# Reading a minibinder's interface with a CHC2 zinc finger

The surface covered by this binder was a patch of short strands and loops on a CHC2 zinc finger domain-containing protein from Alphaproteobacteria. It offered aromatic rings to pack against, along with histidines, small polar groups and charges of both signs.

Target sequence: MAIDAAFLDELRNRTPLPSLIGRRNKLVRSGRNWKTCCPFHGEKTPSFYIYDDHFHCFGCGVHGDAISYVMQSEGRSFPEAVEQLASEARLEVPKADARTEARA

Starting binder, an 80-residue helical design: VNAREELKAFVREGKRKLPDFPAVDYIHDLVLAGEFTPGKLRQLLKSYRIVRKYMSPGERRDLDAFMRVFVVKAKRALAQ

The two are predicted to dock like this:
């Protein structure tokens, strides 16, 4: 059983990426977007740019969405990241997604 | 005026003209902080090729024009 794509879209919609990333990083405004020093590589110049629904680092090339961010920054598997974000968004995870997904 | 000062002037003007382009904003900060290296140039070119595919035609035109000149000036500055 696999996680419903509609559920993942709703999860992403309820998880503004600047709010999520801003919990652990000092965000600086950059036009309509935000930036910070990349949490995944070492560089003094802020290179990690945050849009509403994705991020991209021009310094190391890492990019993704809220689920990818939790997986990479906290060492979580895909099911673990989904469960964490769902709990914070007050969404109930469909049963199929919590069990046997391959590690990311 | 040396190649490094030409590069700095170019990226200042680029940020002024293209204030909503993350690539231009990052390049500006990197160059002015004195943290611009050949490795950084290589990574920038990789990122540029990826991100331009998802831009509008007008955005792509503006970024491509900036990057074309930037690469020339960057290579001169790095060769000094």
């Amino acid at each position: 059983m696999a996680i419903d794509a509609a559920f993942l879209d709703e999860l992403r919609n309820r998880t503004p990426l600047p709010s999520l990333i801003g919990r652990r990083n000092k965000l600086v405004r950059s036009g309509r977007n935000w930036k910070t020093c990349c949490p995944f590589h070492g560089e003094k110049t802020p290179s990690f740019y945050i849009y509403d629904d994705h991020f991209h680092c021009f310094g190391c090339g890492v990019h993704g969405d809220a689920i990818s961010y939790v997986m990479q920054s906290e060492g979580r598997s895909f099911p673990e990241a989904v469960e964490q974000l769902a709990s914070e968004a007050r969404l109930e995870v469909p049963k199929a997604d919590a069990r046997t997904e391959a590690r990311a | 005026v040396n190649a490094r000062e030409e590069l700095k002037a170019f990226v200042r003007e680029g940020k002024r003209k293209l204030p909503d382009f993350p690539a231009v904003d990052y390049i500006h900060d990197l160059v002015l902080a004195g943290e611009f290296t050949p490795g950084k140039l290589r990574q920038l070119l990789k990122s540029y090729r990826i991100v331009r595919k998802y831009m509008s035609p007008g955005e792509r035109r503006d970024l491509d024009a900036f990057m074309r000149v930037f690469v020339v000036k960057a290579k001169r500055a790095l060769a000094q």

All structures and binding effects described here were computed, not measured.

In the starting model, binder helix 2 laid P22 and Y26 against target Y49 and F58, while its D25 and D29 formed salt bridges with target K35. Helix 3 covered target H56, F58, G59 and C60. Each variant added script-chosen binder mutations to the baseline, the best design so far, and they were carried forward only if that variant became the new baseline.

## Around target F58

A23Y+K40Y was predicted to diminish binding sharply. Binder A23 had rested on target F58, while binder K40 only grazed target E43. The variant could not be placed reliably on the target. A tyrosine may have been too bulky at position 23, but neither mutation was tested alone.

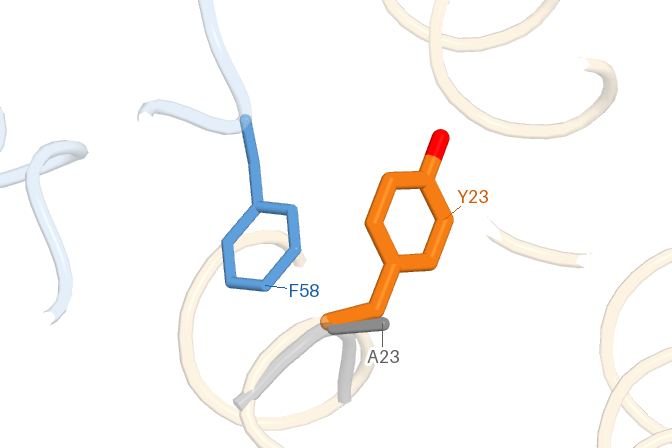
Binder A23Y beside target F58, with the old side chain in gray, the new one in orange and the target in blue. In every panel, a dashed line is a polar contact in that particular model; the discussion ignores those that don't recur across predictions.

K17R+S47D was computed to be favorable and became the baseline. Binder position 17 made no lasting target contact with either side chain. On helix 3, D47 kept the serine's packing against target F58 and added packing and a hydrogen bond to target H56. A carboxylate is a good partner for a histidine NH, which may explain the gain. Binder D20 also acquired a backbone hydrogen bond to target N33.

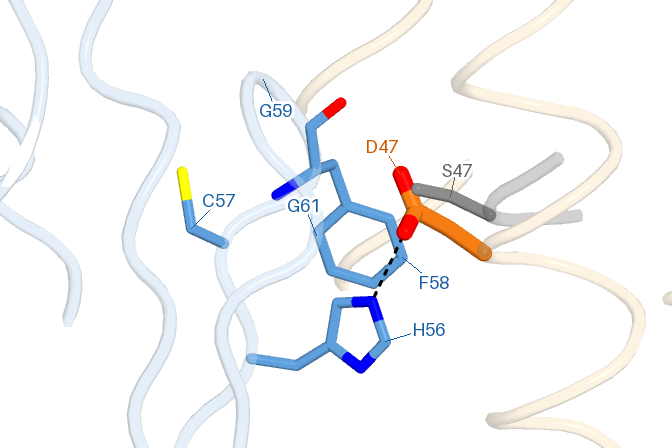
Binder S47D with target H56, F58 and neighboring residues.

A23M+Q43R was predicted to be deleterious. Binder M23 still lay against target F58, but R43 only skimmed target G59 and C60, where glutamine had packed. Binder Y26 also lost its packing against target E43. The long, charged arginine may have fitted this tight turn poorly.

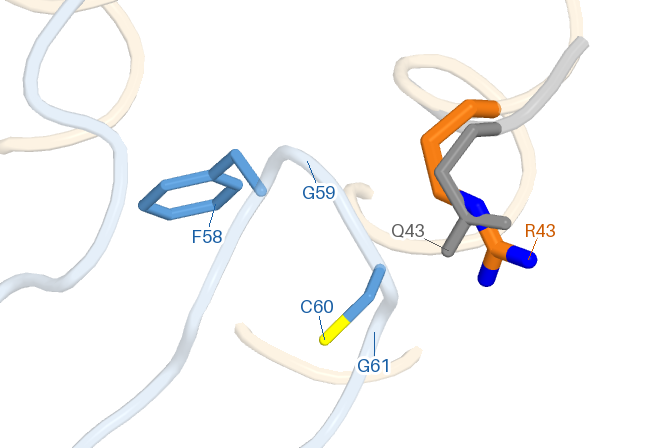
Binder Q43R near target F58, G59, C60 and G61.

For D20R+P22N+L30M, the computed effect was unfavorable. Binder D20, in the loop before helix 2, had hydrogen-bonded to target R32 and N33, whereas arginine found no stable partner. Binder N22 gave up proline's packing against target Y51 but gained hydrogen bonds to target S30, N33 and Y51. Binder position 30 stayed peripheral, and binder I50 lost contact with target H63. New hydrogen bonds need not pay for what is lost, partly because polar groups must shed water to form them.

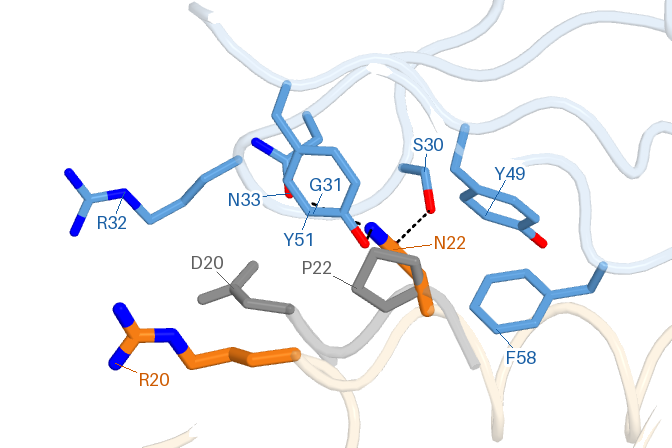
Binder P22N and D20R with target S30, R32, N33, Y49, Y51 and F58.

## Helix 3 and the strand bearing target H56

A23M+A33G+V51T was predicted to boost binding and became the baseline. Binder M23 and T51 both packed against target F58, although T51 lacked valine's contact with target H56. Binder G33 lost a faint contact with target T45. Elsewhere, target N33 gained packing from binder P22 and lost its hydrogen bond with binder D20. These shifts did not clearly explain the gain, but they suggested that methionine was tolerated at position 23, pointing to Q43R as the earlier liability.

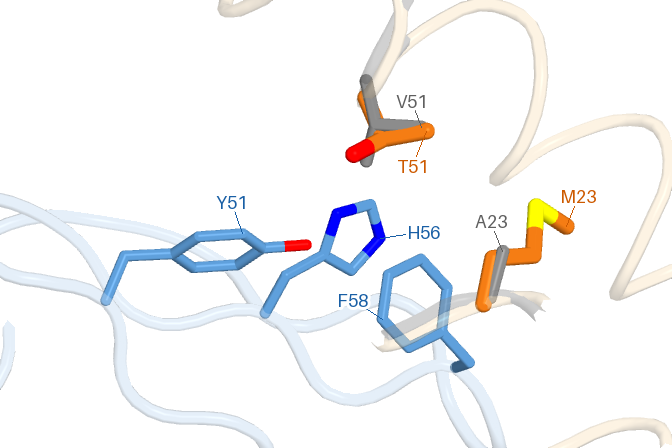
Binder V51T and A23M with target Y51, H56 and F58.

L45A+D47S+T51V was computed to be strongly unfavorable. The contacts gave little explanation: binder S47 retained the hydrogen bond to target H56, binder V51 regained packing there, and position 45 was off the interface throughout. Since the other two mutations restored starting residues, trimming L45 was a plausible cause, perhaps by weakening the binder's own fold.

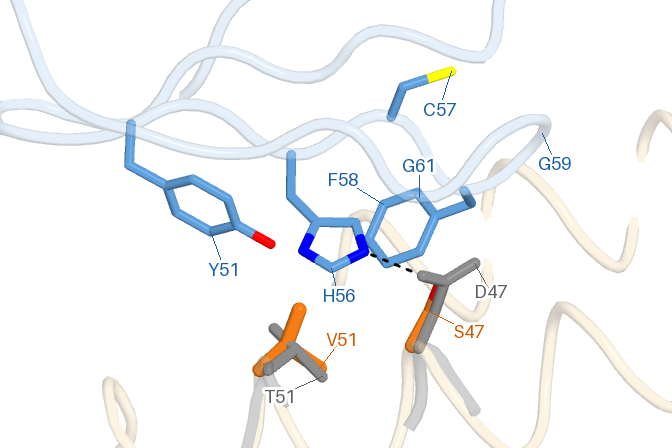
Binder D47S and T51V near target Y51, H56 and F58.

The pair K46I+V72A was predicted to be neutral and was not kept. Neither position, on binder helices 3 and 4 respectively, engaged the target before or after mutation.

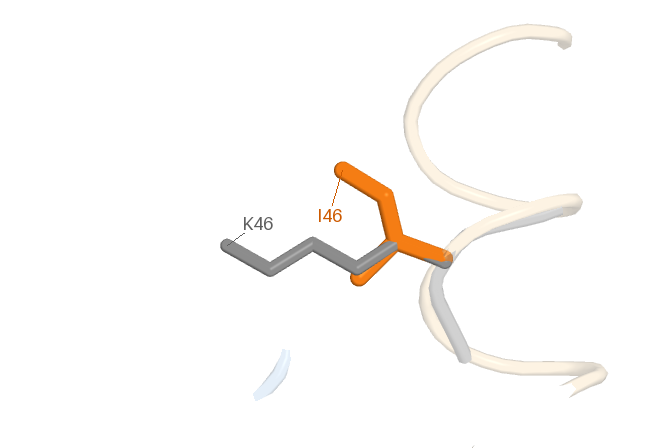
Binder K46I, with no target residue close enough to be drawn.

E35D+K40R+D47S left predicted binding about the same, so the baseline stood. Binder D35 traded a hydrogen bond with target T45 for packing against target K44, while binder R40 preserved the salt bridge that lysine by then made with target E43. Binder S47 hydrogen-bonded to the backbone of target F58 instead of to H56. Aspartate at position 47 therefore seemed replaceable, at least in this combination.

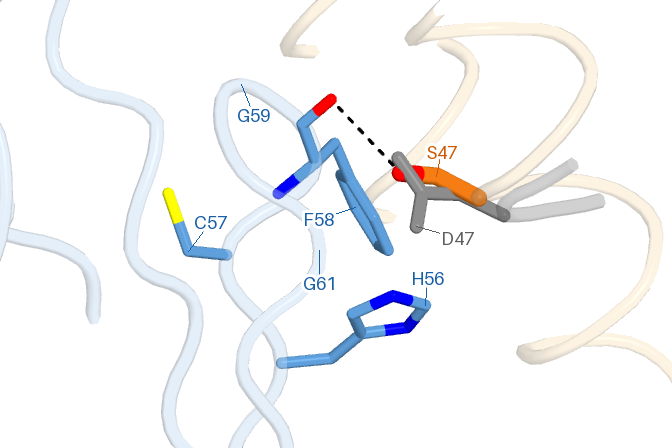
Binder D47S beside target H56, C57, F58 and G59.

## The turn at target G59 and C60

With R42A+Q43M, binding was predicted to diminish greatly. Binder Q43 had packed against target C60, whereas methionine only brushed target F58 and G59. Position 42 had no persistent target contact in either form. Losing glutamine's fit may have mattered, though R42 could also have supported the binder's structure.

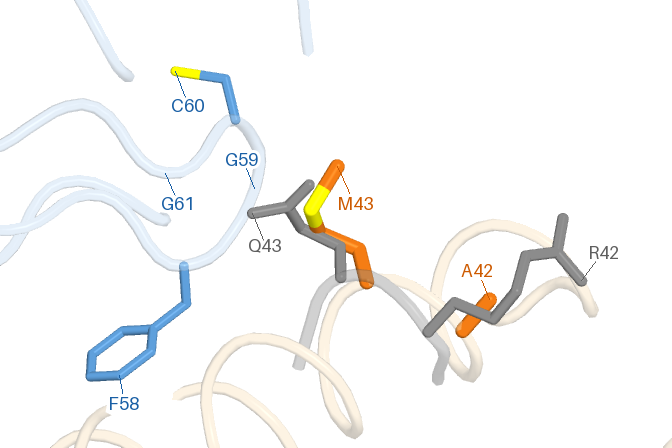
Binder Q43M and R42A with target F58, G59, C60 and G61.

K40P+Q43W+T51I was predicted to be highly deleterious, and no dependable bound arrangement emerged. It replaced the binder side chains that had met target E43, C60 and F58, respectively. Proline cannot form lysine's salt bridge and can distort a helix, and tryptophan may have crowded the turn, but their effects could not be separated.

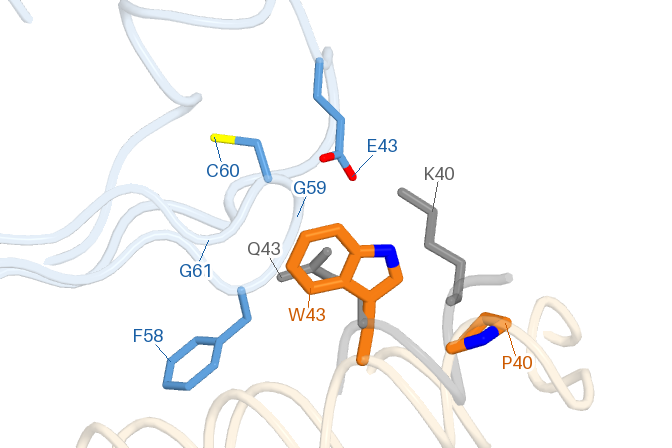
Binder Q43W and K40P near target E43 and the F58 to G61 segment.

## Target Y49 and its polar surroundings

D20E+P22I+Y26H was computed to be very unfavorable. In the baseline, binder D20 had held target R32, and binder P22 had nestled against target N33, Y49, Y51 and F58. Binder Y26 had covered a broad patch including target Y49 and F58 while hydrogen-bonding to target E43. The variant's placement was uncertain, plausibly because a branched isoleucine and a smaller, more polar ring could not reproduce that fit.

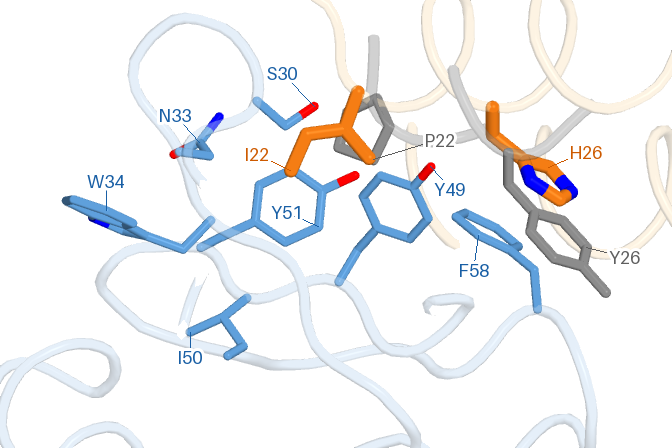
Binder Y26H and P22I with target N33, Y49, Y51, F58 and nearby residues.

D20E+Y26F+D29A was predicted to diminish binding. Binder E20 maintained the contacts with target R32. Binder F26 stayed against target S47, Y49 and F58 but, lacking a hydroxyl, lost the hydrogen bond to target E43, along with packing on that loop. Binder A29 gave up the salt bridge to target K35, and binder P22 slipped off target F58. The missing polar interactions were a likely cost.

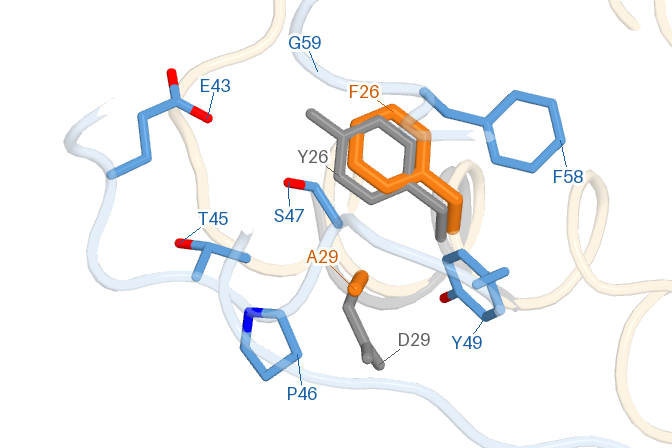
Binder Y26F and D29A with target E43, T45, P46, S47, Y49 and F58.

For R4D+E35D, the prediction was neutral, and neither mutation was kept. Position 4, on binder helix 1, stayed off the interface. Shortening binder loop residue E35 removed its hydrogen bond to target T45 but also drew its negative charge away from target E43, changes that may have offset each other.

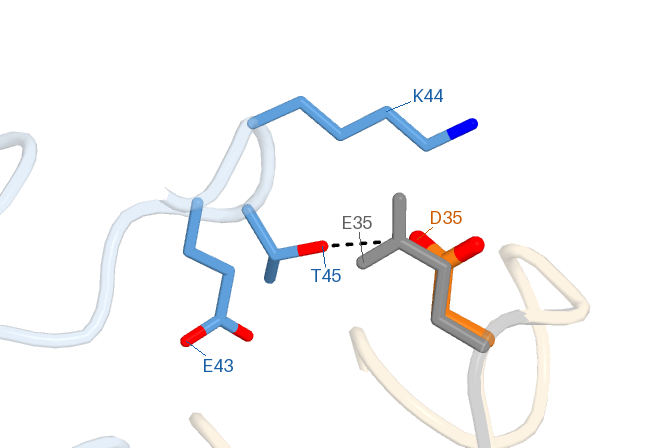
Binder E35D beside target E43, K44 and T45.

D25F+E35Y+T51I was predicted to be severely deleterious. Binder D25 had hydrogen-bonded to target S30 and Y49 and paired with target K35, roles that a phenylalanine side chain cannot fill. That loss was a reasonable suspect, but the other mutations altered the binder's partners for target T45 and F58, and the modelled complex was too uncertain to show new contacts.

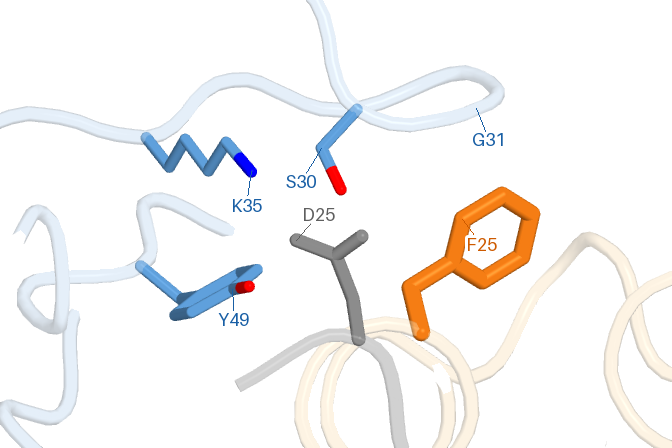
Binder D25F with target S30, G31, K35 and Y49.

Y26K+L44R+Y54R was computed to be markedly unfavorable, with no trustworthy placement on the target. Besides the broadly packed ring of binder Y26, it replaced binder L44, at the edge of target F58, and binder Y54, which had leaned on target H54. Flexible, positively charged side chains were probably poor substitutes for this aromatic and nonpolar surface.

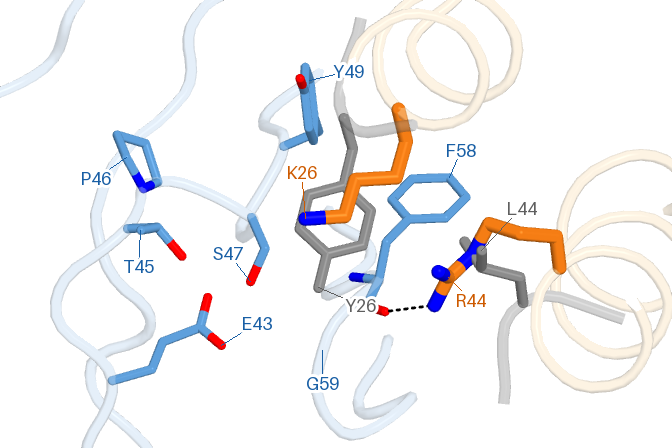
Binder Y26K and L44R near target E43, T45, S47, Y49 and F58.

A9E+E35D+M67W was predicted to be beneficial and became the baseline. Here binder D35 kept the hydrogen bond to target T45 without lying close to the like-charged target E43, and binder Y54 gained packing against target H63. Positions 9 and 67, on binder helices 1 and 4, remained off the interface. Because E35D had also appeared in two neutral variants, these other mutations may have contributed indirectly.

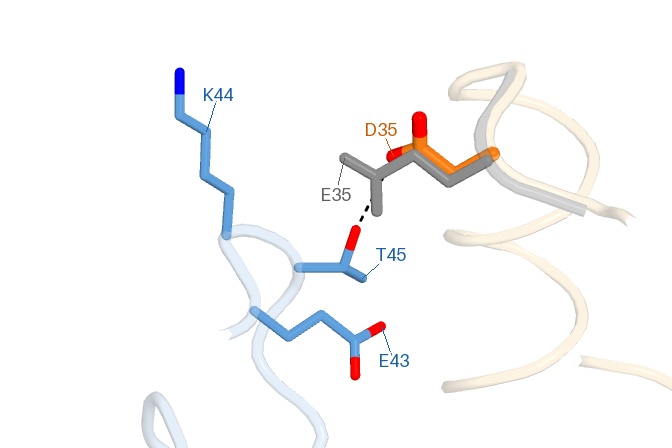
Binder E35D with the target loop residues E43, K44 and T45.

## The interface as a whole

That variant was the best overall, with a confidently modelled interface and a large predicted improvement over the start. It carried A9E+K17R+A23M+A33G+E35D+S47D+V51T+M67W.

Final binder: VNAREELKEFVREGKRRLPDFPMVDYIHDLVLGGDFTPGKLRQLLKDYRITRKYMSPGERRDLDAFWRVFVVKAKRALAQ

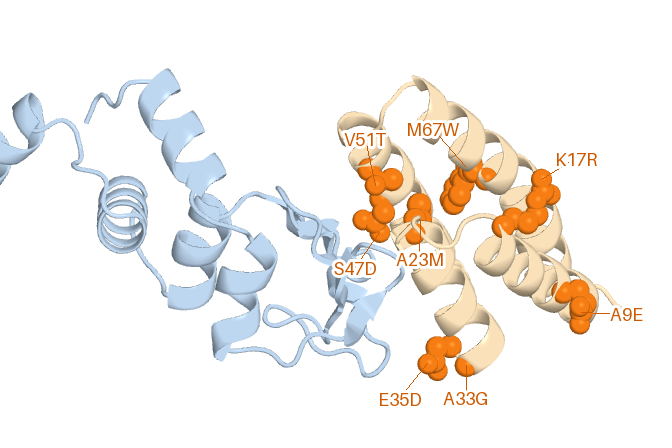
The final complex, with the target in pale blue, the binder in pale orange and side chains that differ from the start as orange spheres.

The predictions favored keeping the binder's helix 2 anchors: a compact proline at 22 against the target's aromatic rings, a tyrosine at 26 spanning target Y49, F58 and E43, and carboxylates at 25 and 29 facing target K35. In the flanking loops, they favored aspartates at binder positions 20 and 35, reaching target R32 and T45. Target F58 accommodated binder methionine at 23 and threonine at 51. Along helix 3, the preferred design offered a positive charge at 40 to target E43, glutamine at 43 to the turn, a hydrogen-bonding side chain at 47 to target H56, and tyrosine at 54 to target H54 and H63.

The predictions disfavored variants with large aromatics at binder positions 23, 25 or 43, any tested replacement of binder P22, Y26 or Q43, or loss of the leucines at 44 and 45. Since every variant combined mutations, these preferences remained inferences about individual positions.